User: The target is cytochrome b5 from Tolypocladium: MRATMSKKFSTADVAPHRDDANGYWLIIENDVYDISSFMSEHPGGDKVLKRFAGKNATKAFWKYHSESVLKRYGAKYKIGEVGEAAKL

The starting antibody Fv, numbered sequentially along each chain, with H: and L: marking its residues and target residues unprefixed, is: VH: QVQLVQSGGEVKKPGASVKVSCKASGYNITDHAMSWVRQAPGQGLEWMGWILPIYETIKYAQKVQGRVSMTIDTHTSTANMELRSLRSDDTAVYYCAKHDNDKDYGGDFHGMDVWGQGTTVTVSS VL: DVVMTQSPLSLPVTLGQPASISCRSSQSLVDDNGDDDLSWFQQRPGQSPRRLIYKASNRASGVPDRFSGSGSGTDFTLKISRVEAEDVGVYYCMQDDDVPLTFGGGTKVEIK

Reply: The structures and effects described here are a model's predictions, unverified by measurement.

User: Round one changes H:aspartate 104 to glutamate, H:aspartate 108 to isoleucine and L:valine 30 to leucine. H:Asp104 grazes Gly44, H:Asp108 forms a salt bridge with Arg51, and L:Val30 has no lasting contact. Would this variant be expected to bind less well than the start?

Reply: No, better binding is expected, and this becomes the parent sequence. H:Ile108 rests against Val48 and Arg51, H:Glu104 grazes Lys47, and L:Leu30 stays free. H:Tyr105 settles onto Lys47 and Arg51, while H:Gly107 loses its hydrogen bond to Arg51. Nonpolar contact with this helix may outweigh the salt bridge, though no replacement is isolated.

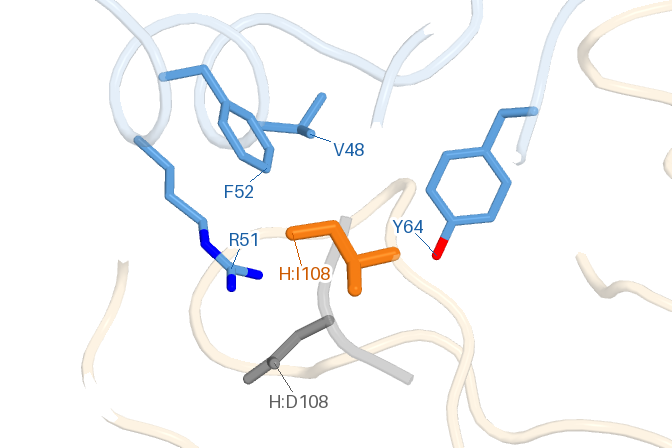
H:aspartate 108 to isoleucine, with the old side chain overlaid in gray, the new in orange, and target Val48, Arg51, Phe52 and Tyr64 in blue. Dashes in these pictures mark polar contacts in a single prediction; only those that persist from model to model count as bonds in the text.

User: H:Phe109 lies against Tyr64 and hydrogen-bonds to it through its backbone, while L:Asn33 touches Arg51. Is H:phenylalanine 109 to leucine, with L:asparagine 33 to threonine, favourable?

Reply: No, it is predicted to be unfavourable, so the parent stays. H:Leu109 touches Tyr64 without the hydrogen bond. L:Thr33 bonds to Arg51 and reaches Phe52, but L:Asp31 loses its Arg51 salt bridge and H:Trp50 leaves Tyr64. Those losses plausibly dominate.

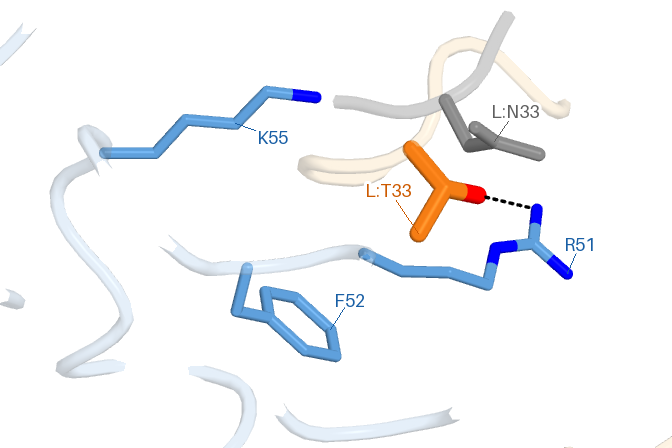
L:asparagine 33 to threonine, beside Arg51, Phe52 and Lys55.

User: H:Gly106 brushes Gly44 and Val48, L:Asp96's backbone bonds to Lys63, and L:Asp97 pairs with Lys59. Do H:glycine 106 to isoleucine, L:aspartate 96 to glutamate and L:aspartate 97 to asparagine leave predicted binding unchanged?

Reply: Yes, predicted binding is about the same, and the parent stays. H:Ile106 brushes Gly44, L:Glu96 keeps the backbone bond, and L:Asn97 hydrogen-bonds to Lys59, perhaps compensating for the lost salt bridge. H:Ile108 leaves Arg51.

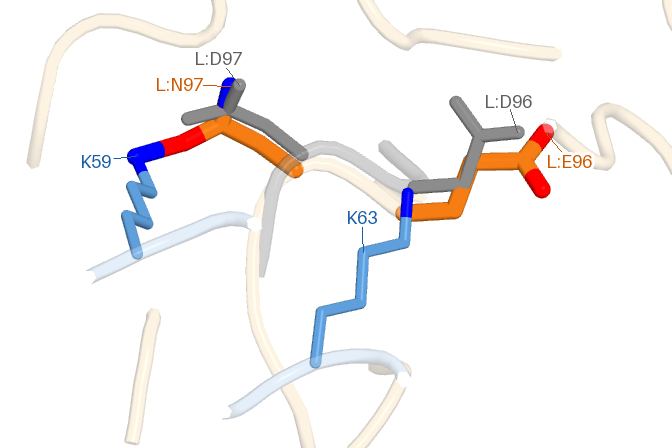
L:aspartate 96 to glutamate and L:aspartate 97 to asparagine, beside Lys59 and Lys63.

User: H:Ile54 touches Pro43, H:Tyr55 nestles among His42, Gly44, Tyr64 and His65, and L:Asn33 touches Arg51. What's the likely effect of H:isoleucine 54 to leucine, H:tyrosine 55 to phenylalanine and L:asparagine 33 to aspartate?

Reply: A large predicted loss, so none is kept. H:Leu54 only skims Pro43 and Gly44, H:Phe55 loses His42, and H:Tyr105 leaves Lys47. A looser fit against the His42 loop seems to outweigh L:Asp33's new salt bridge with Arg51.

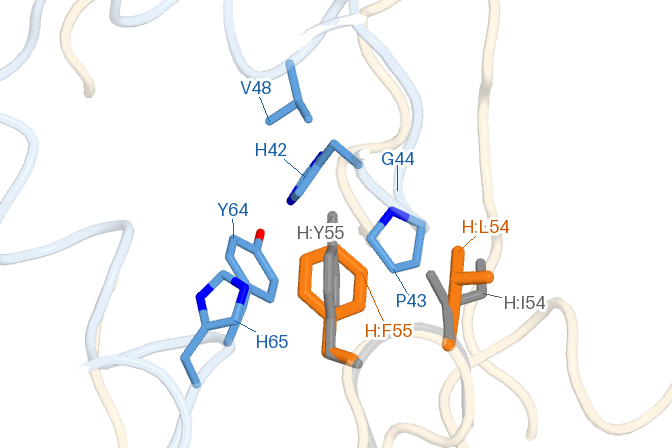
H:isoleucine 54 to leucine and H:tyrosine 55 to phenylalanine, near His42, Pro43 and Tyr64.

User: Are H:tyrosine 55 to isoleucine, H:tyrosine 105 to threonine and L:aspartate 97 to asparagine expected to enhance or reduce affinity? The old residues respectively span His42 and Tyr64, cover Lys47 and Arg51, and pair with Lys59.

Reply: They are expected to reduce it greatly, and are dropped. H:Ile55 retains only Tyr64, while H:Thr105 and L:Asn97 hydrogen-bond to Arg51 and Lys59 respectively. The smaller side chains probably cannot replace two broad aromatic surfaces.

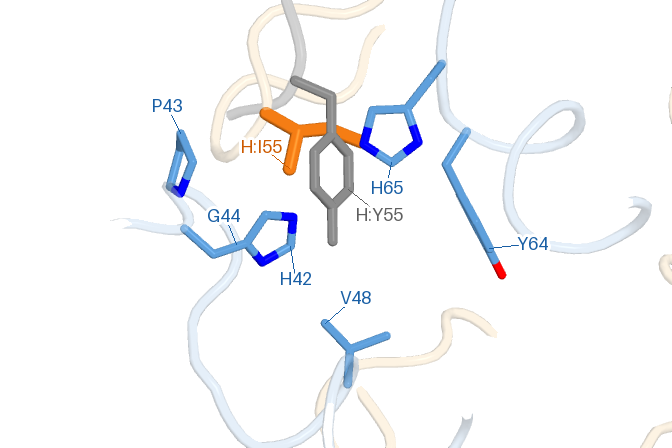
H:tyrosine 55 to isoleucine, near His42, Gly44, Tyr64 and His65.

User: H:Lys59 bonds to the backbones of Trp62 and His65, while H:Ile54 and H:Tyr55 cover the His42 loop. Would weaker binding be expected from H:isoleucine 54 to leucine, H:tyrosine 55 to threonine and H:lysine 59 to glutamine?

Reply: Yes, much weaker binding is predicted, and the parent stands. H:Thr55 bonds to Tyr64's backbone and touches His65, H:Leu54 skims Pro43, and H:Gln59 holds only Trp62. Uncovering the loop probably contributes.

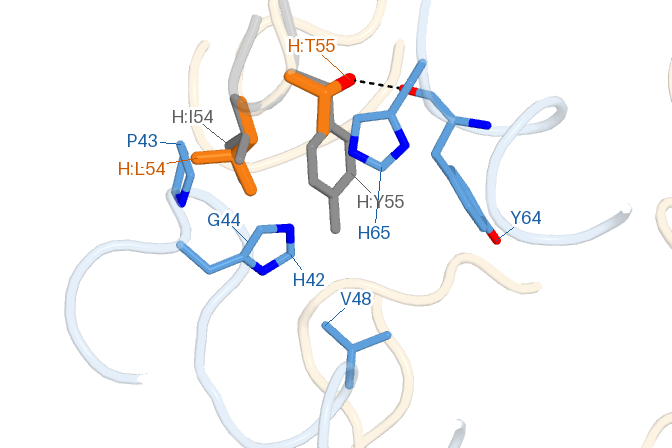
H:isoleucine 54 to leucine and H:tyrosine 55 to threonine, near Pro43, Tyr64 and His65.

User: H:Leu52 leans on Tyr64, and L:Gln27 grazes Lys59. Is H:leucine 52 to glycine, with L:glutamine 27 to serine, favourable?

Reply: No, the pair is predicted to be strongly unfavourable and is discarded. Neither new residue holds a contact, and H:Tyr105 leaves Lys47, although H:Trp50 gains a bond to Lys63's backbone. Losing nonpolar support for Tyr64 is the likelier cause.

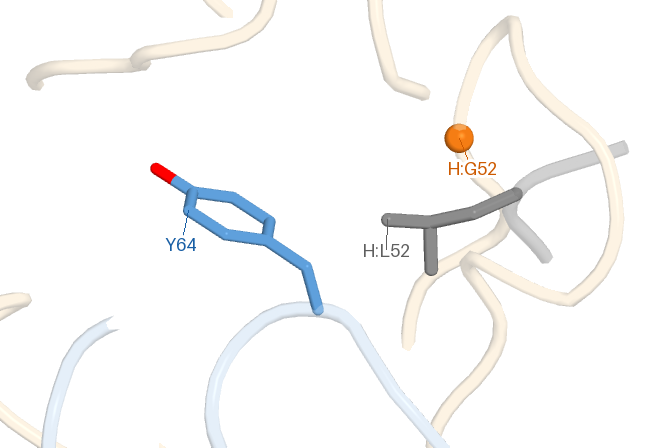
H:leucine 52 to glycine, beside Tyr64.

User: H:Tyr105 covers Lys47 and Arg51, L:Asn33 touches Arg51, and L:Asp97 pairs with Lys59. Do H:tyrosine 105 to threonine, L:asparagine 33 to valine and L:aspartate 97 to glutamine leave predicted binding unchanged?

Reply: No, modelled binding goes down, so the parent remains. H:Thr105 merely brushes Lys47, L:Val33 still touches Arg51, and L:Gln97 hydrogen-bonds to Lys59. Arg51 also loses H:Ile108 and L:Asp31, which may help explain the decline.

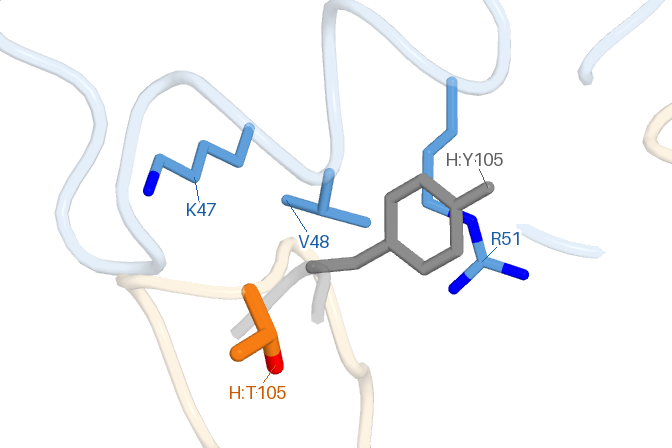
H:tyrosine 105 to threonine, beside Lys47, Val48 and Arg51.

User: H:Phe109 sits against Tyr64, and L:Val99 against Lys63. What's the likely effect of H:phenylalanine 109 to isoleucine and L:valine 99 to glutamine?

Reply: A large computed loss, so neither is kept. H:Ile109 retains its Tyr64 contacts, L:Gln99 bonds to Lys63's backbone, and the backbones of H:Glu104 and H:Tyr105 bond to Arg51. However, H:Trp50 leaves Tyr64, H:Tyr105 leaves Lys47 and H:Ile108 leaves Val48. The added hydrogen bonds apparently cannot repay that packing.

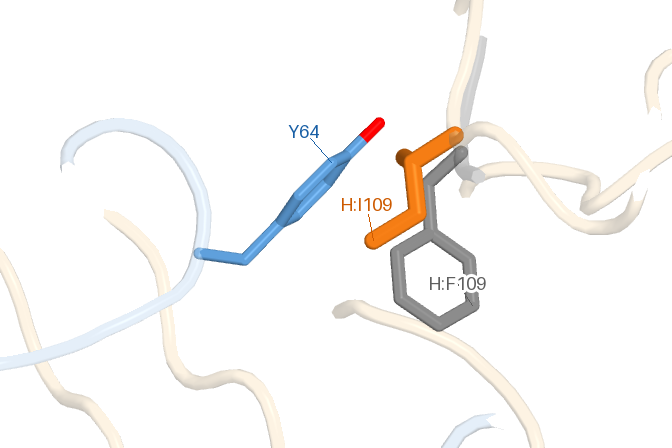
H:phenylalanine 109 to isoleucine, beside Tyr64.

User: H:Ile54 and H:Tyr55 together cover the His42 loop, Tyr64 and His65. Are H:isoleucine 54 to alanine and H:tyrosine 55 to glycine expected to enhance or reduce affinity?

Reply: They are expected to reduce it sharply, and are dropped. Both positions lose contact, presumably being too short to reach, and H:Tyr105 leaves Lys47.

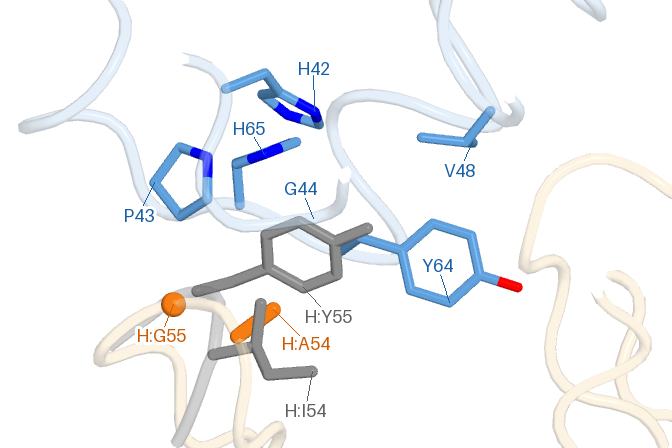
H:isoleucine 54 to alanine and H:tyrosine 55 to glycine, near His42, Pro43 and Tyr64.

User: H:Glu104 skims Lys47, and H:Gly106 skims Gly44 and Val48. Would weaker binding be expected from H:glutamate 104 to leucine and H:glycine 106 to glutamate?

Reply: No, comparable binding is predicted, and the parent stays. H:Leu104 still skims Lys47, H:Glu106 makes no lasting contact, and H:Ile108 leaves Arg51. Both replaced positions appear peripheral.

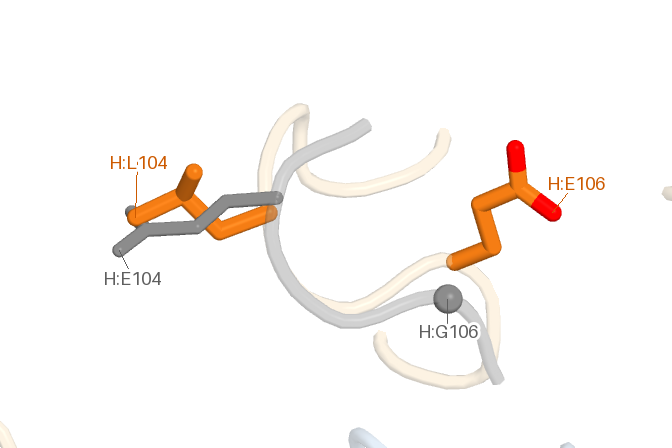
H:glutamate 104 to leucine and H:glycine 106 to glutamate, with no target residue close enough to draw.

User: H:Thr57 bonds to Tyr64's backbone and, like H:Tyr55, touches Tyr64 and His65. Is H:tyrosine 55 to methionine, with H:threonine 57 to leucine, favourable?

Reply: No, it is predicted to be very unfavourable, and the parent stands. The binding arrangement is too uncertain to assign contacts. Removing a ring and a hydrogen-bonding hydroxyl could be responsible.

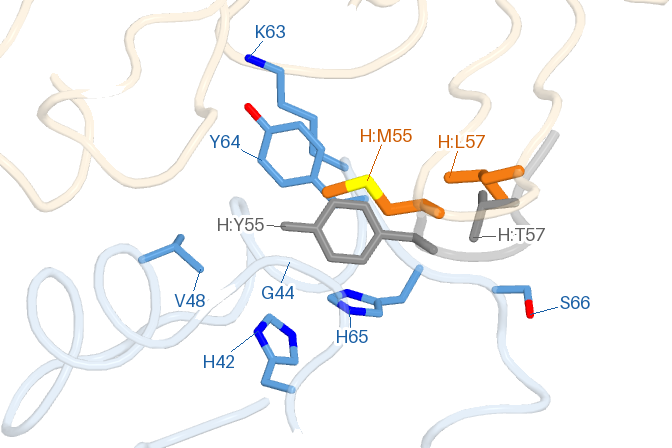
H:tyrosine 55 to methionine and H:threonine 57 to leucine, with His42, Tyr64 and His65.

User: H:Leu52 touches Tyr64, and L:Asn33 touches Arg51. Do H:leucine 52 to isoleucine and L:asparagine 33 to glycine leave modelled binding unchanged?

Reply: No, predicted binding goes up, and both enter the parent sequence. H:Ile52 keeps Tyr64, and L:Gly33's backbone bonds to Arg51. H:Tyr55 gains Pro43, H:Tyr105 gains Val48, and L:Asp32 bonds to Ala60's backbone. Glycine's flexibility, isoleucine's shape or both may let the loops settle closer.

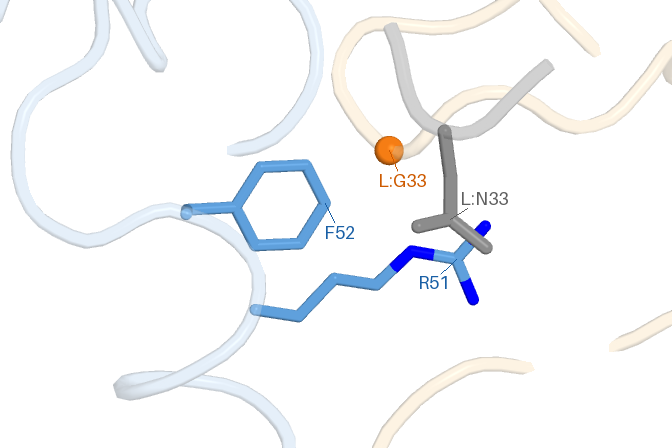
L:asparagine 33 to glycine, beside Arg51 and Phe52.

User: H:Tyr55 spans the His42 loop, Tyr64 and His65, H:Gly106 grazes Gly44 and Val48, and L:Ser28 grazes Lys59. What's the likely effect of H:tyrosine 55 to phenylalanine, H:glycine 106 to glutamate and L:serine 28 to alanine?

Reply: A large predicted loss, so none is kept. H:Phe55 retains the ring's contacts, H:Glu106 grazes Gly44, L:Ala28 grazes Lys59, and H:Tyr105 leaves Val48. These small shifts hardly explain it. H:Glu106 is tolerated in round eleven, so the missing tyrosine hydroxyl is a suspect.

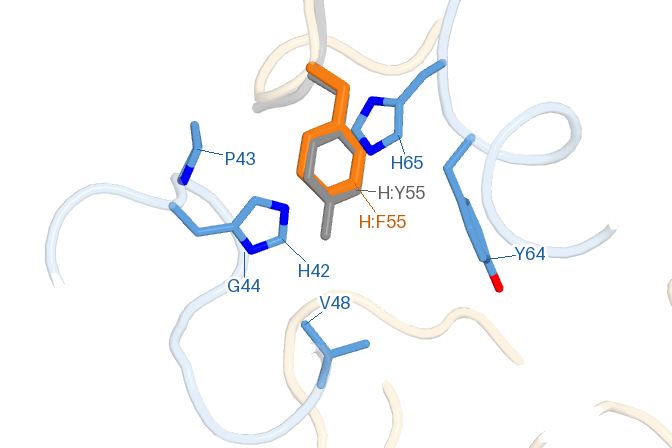
H:tyrosine 55 to phenylalanine, near His42, Pro43, Tyr64 and His65.

User: Are H:threonine 30 to lysine, H:aspartate 31 to lysine and L:leucine 101 to proline expected to enhance or reduce affinity? None of the old residues consistently touches the target.

Reply: They are expected to enhance it, and all join the parent sequence. The new residues also lack lasting contacts, but H:Phe109 gains packing and a backbone bond with Lys63, and L:Asp32 rests on Ala60, while H:Trp50 leaves Tyr64. The effect seems indirect, perhaps through loop shape or overall charge.

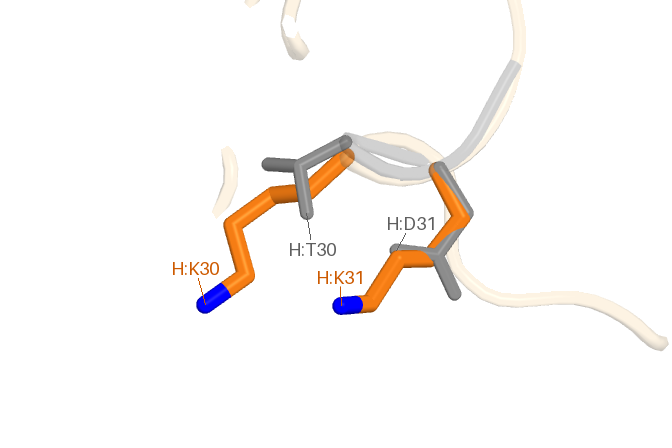
H:threonine 30 to lysine and H:aspartate 31 to lysine, with no target residue close enough to draw.

User: H:Ile52 touches Tyr64, H:Gly106 skims Gly44 and Val48, and H:Phe109 holds Lys63 and Tyr64. Would weaker binding be expected from H:isoleucine 52 to arginine, H:glycine 106 to arginine and H:phenylalanine 109 to leucine?

Reply: Yes, far weaker binding is predicted, so the parent remains. No reliable arrangement emerges, leaving contacts unknown. Two bulky positive side chains may suit this lysine- and arginine-bearing surface poorly.

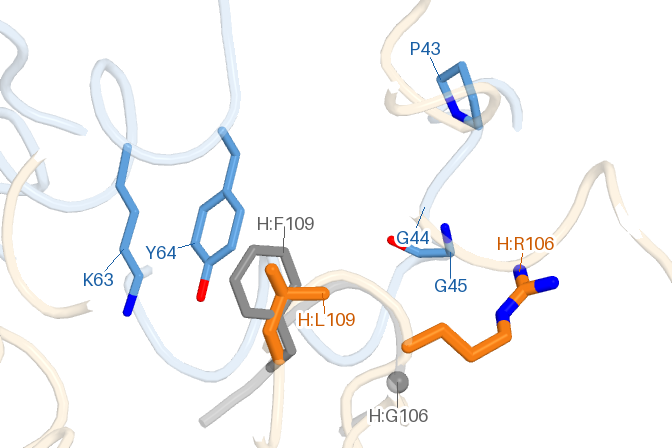
H:glycine 106 to arginine and H:phenylalanine 109 to leucine, with Gly44, Lys63 and Tyr64.

User: Which design comes out best, and what does this target want?

Reply: The best carries the replacements from rounds one, thirteen and fifteen, and is predicted to bind far better than the start: VH: QVQLVQSGGEVKKPGASVKVSCKASGYNIKKHAMSWVRQAPGQGLEWMGWIIPIYETIKYAQKVQGRVSMTIDTHTSTANMELRSLRSDDTAVYYCAKHDNDKEYGGIFHGMDVWGQGTTVTVSS VL: DVVMTQSPLSLPVTLGQPASISCRSSQSLLDDGGDDDLSWFQQRPGQSPRRLIYKASNRASGVPDRFSGSGSGTDFTLKISRVEAEDVGVYYCMQDDDVPPTFGGGTKVEIK

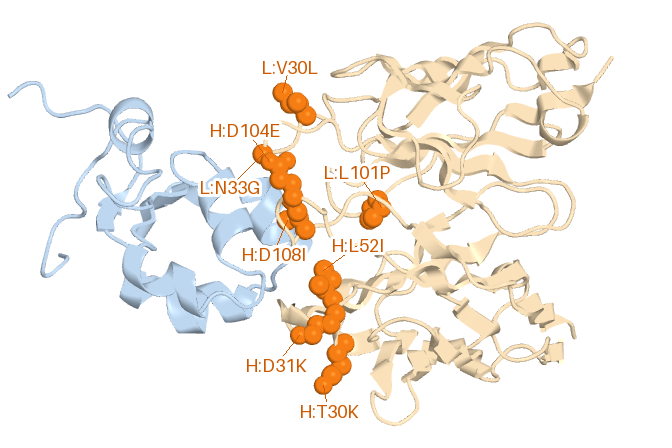
The final complex, with the target pale blue, the binder pale orange and changed side chains as orange spheres.

The predictions favor surrounding Lys63 and Tyr64 with aromatic and branched nonpolar side chains: H:Trp50, H:Ile52, H:Phe109 and L:Val99. H:Tyr55 links that patch to the His42 loop, while polar H:Thr57 and H:Lys59 bond to the target's backbone. H:Tyr105 and H:Ile108 cover the helix around Val48, and L:Gly33 offers its backbone to Arg51. L:Asp32 bonds to the backbone from Thr58 to Ala60, and acidic L:Asp35, L:Asp96 and L:Asp97 pair with Arg51, Lys63 and Lys59 respectively.

The predictions disfavor replacing H:Tyr55, even with phenylalanine, removing the rings of H:Tyr105 or H:Phe109, and putting glycine or arginine at H:52. Because every round combines replacements, these preferences for individual positions remain inferences.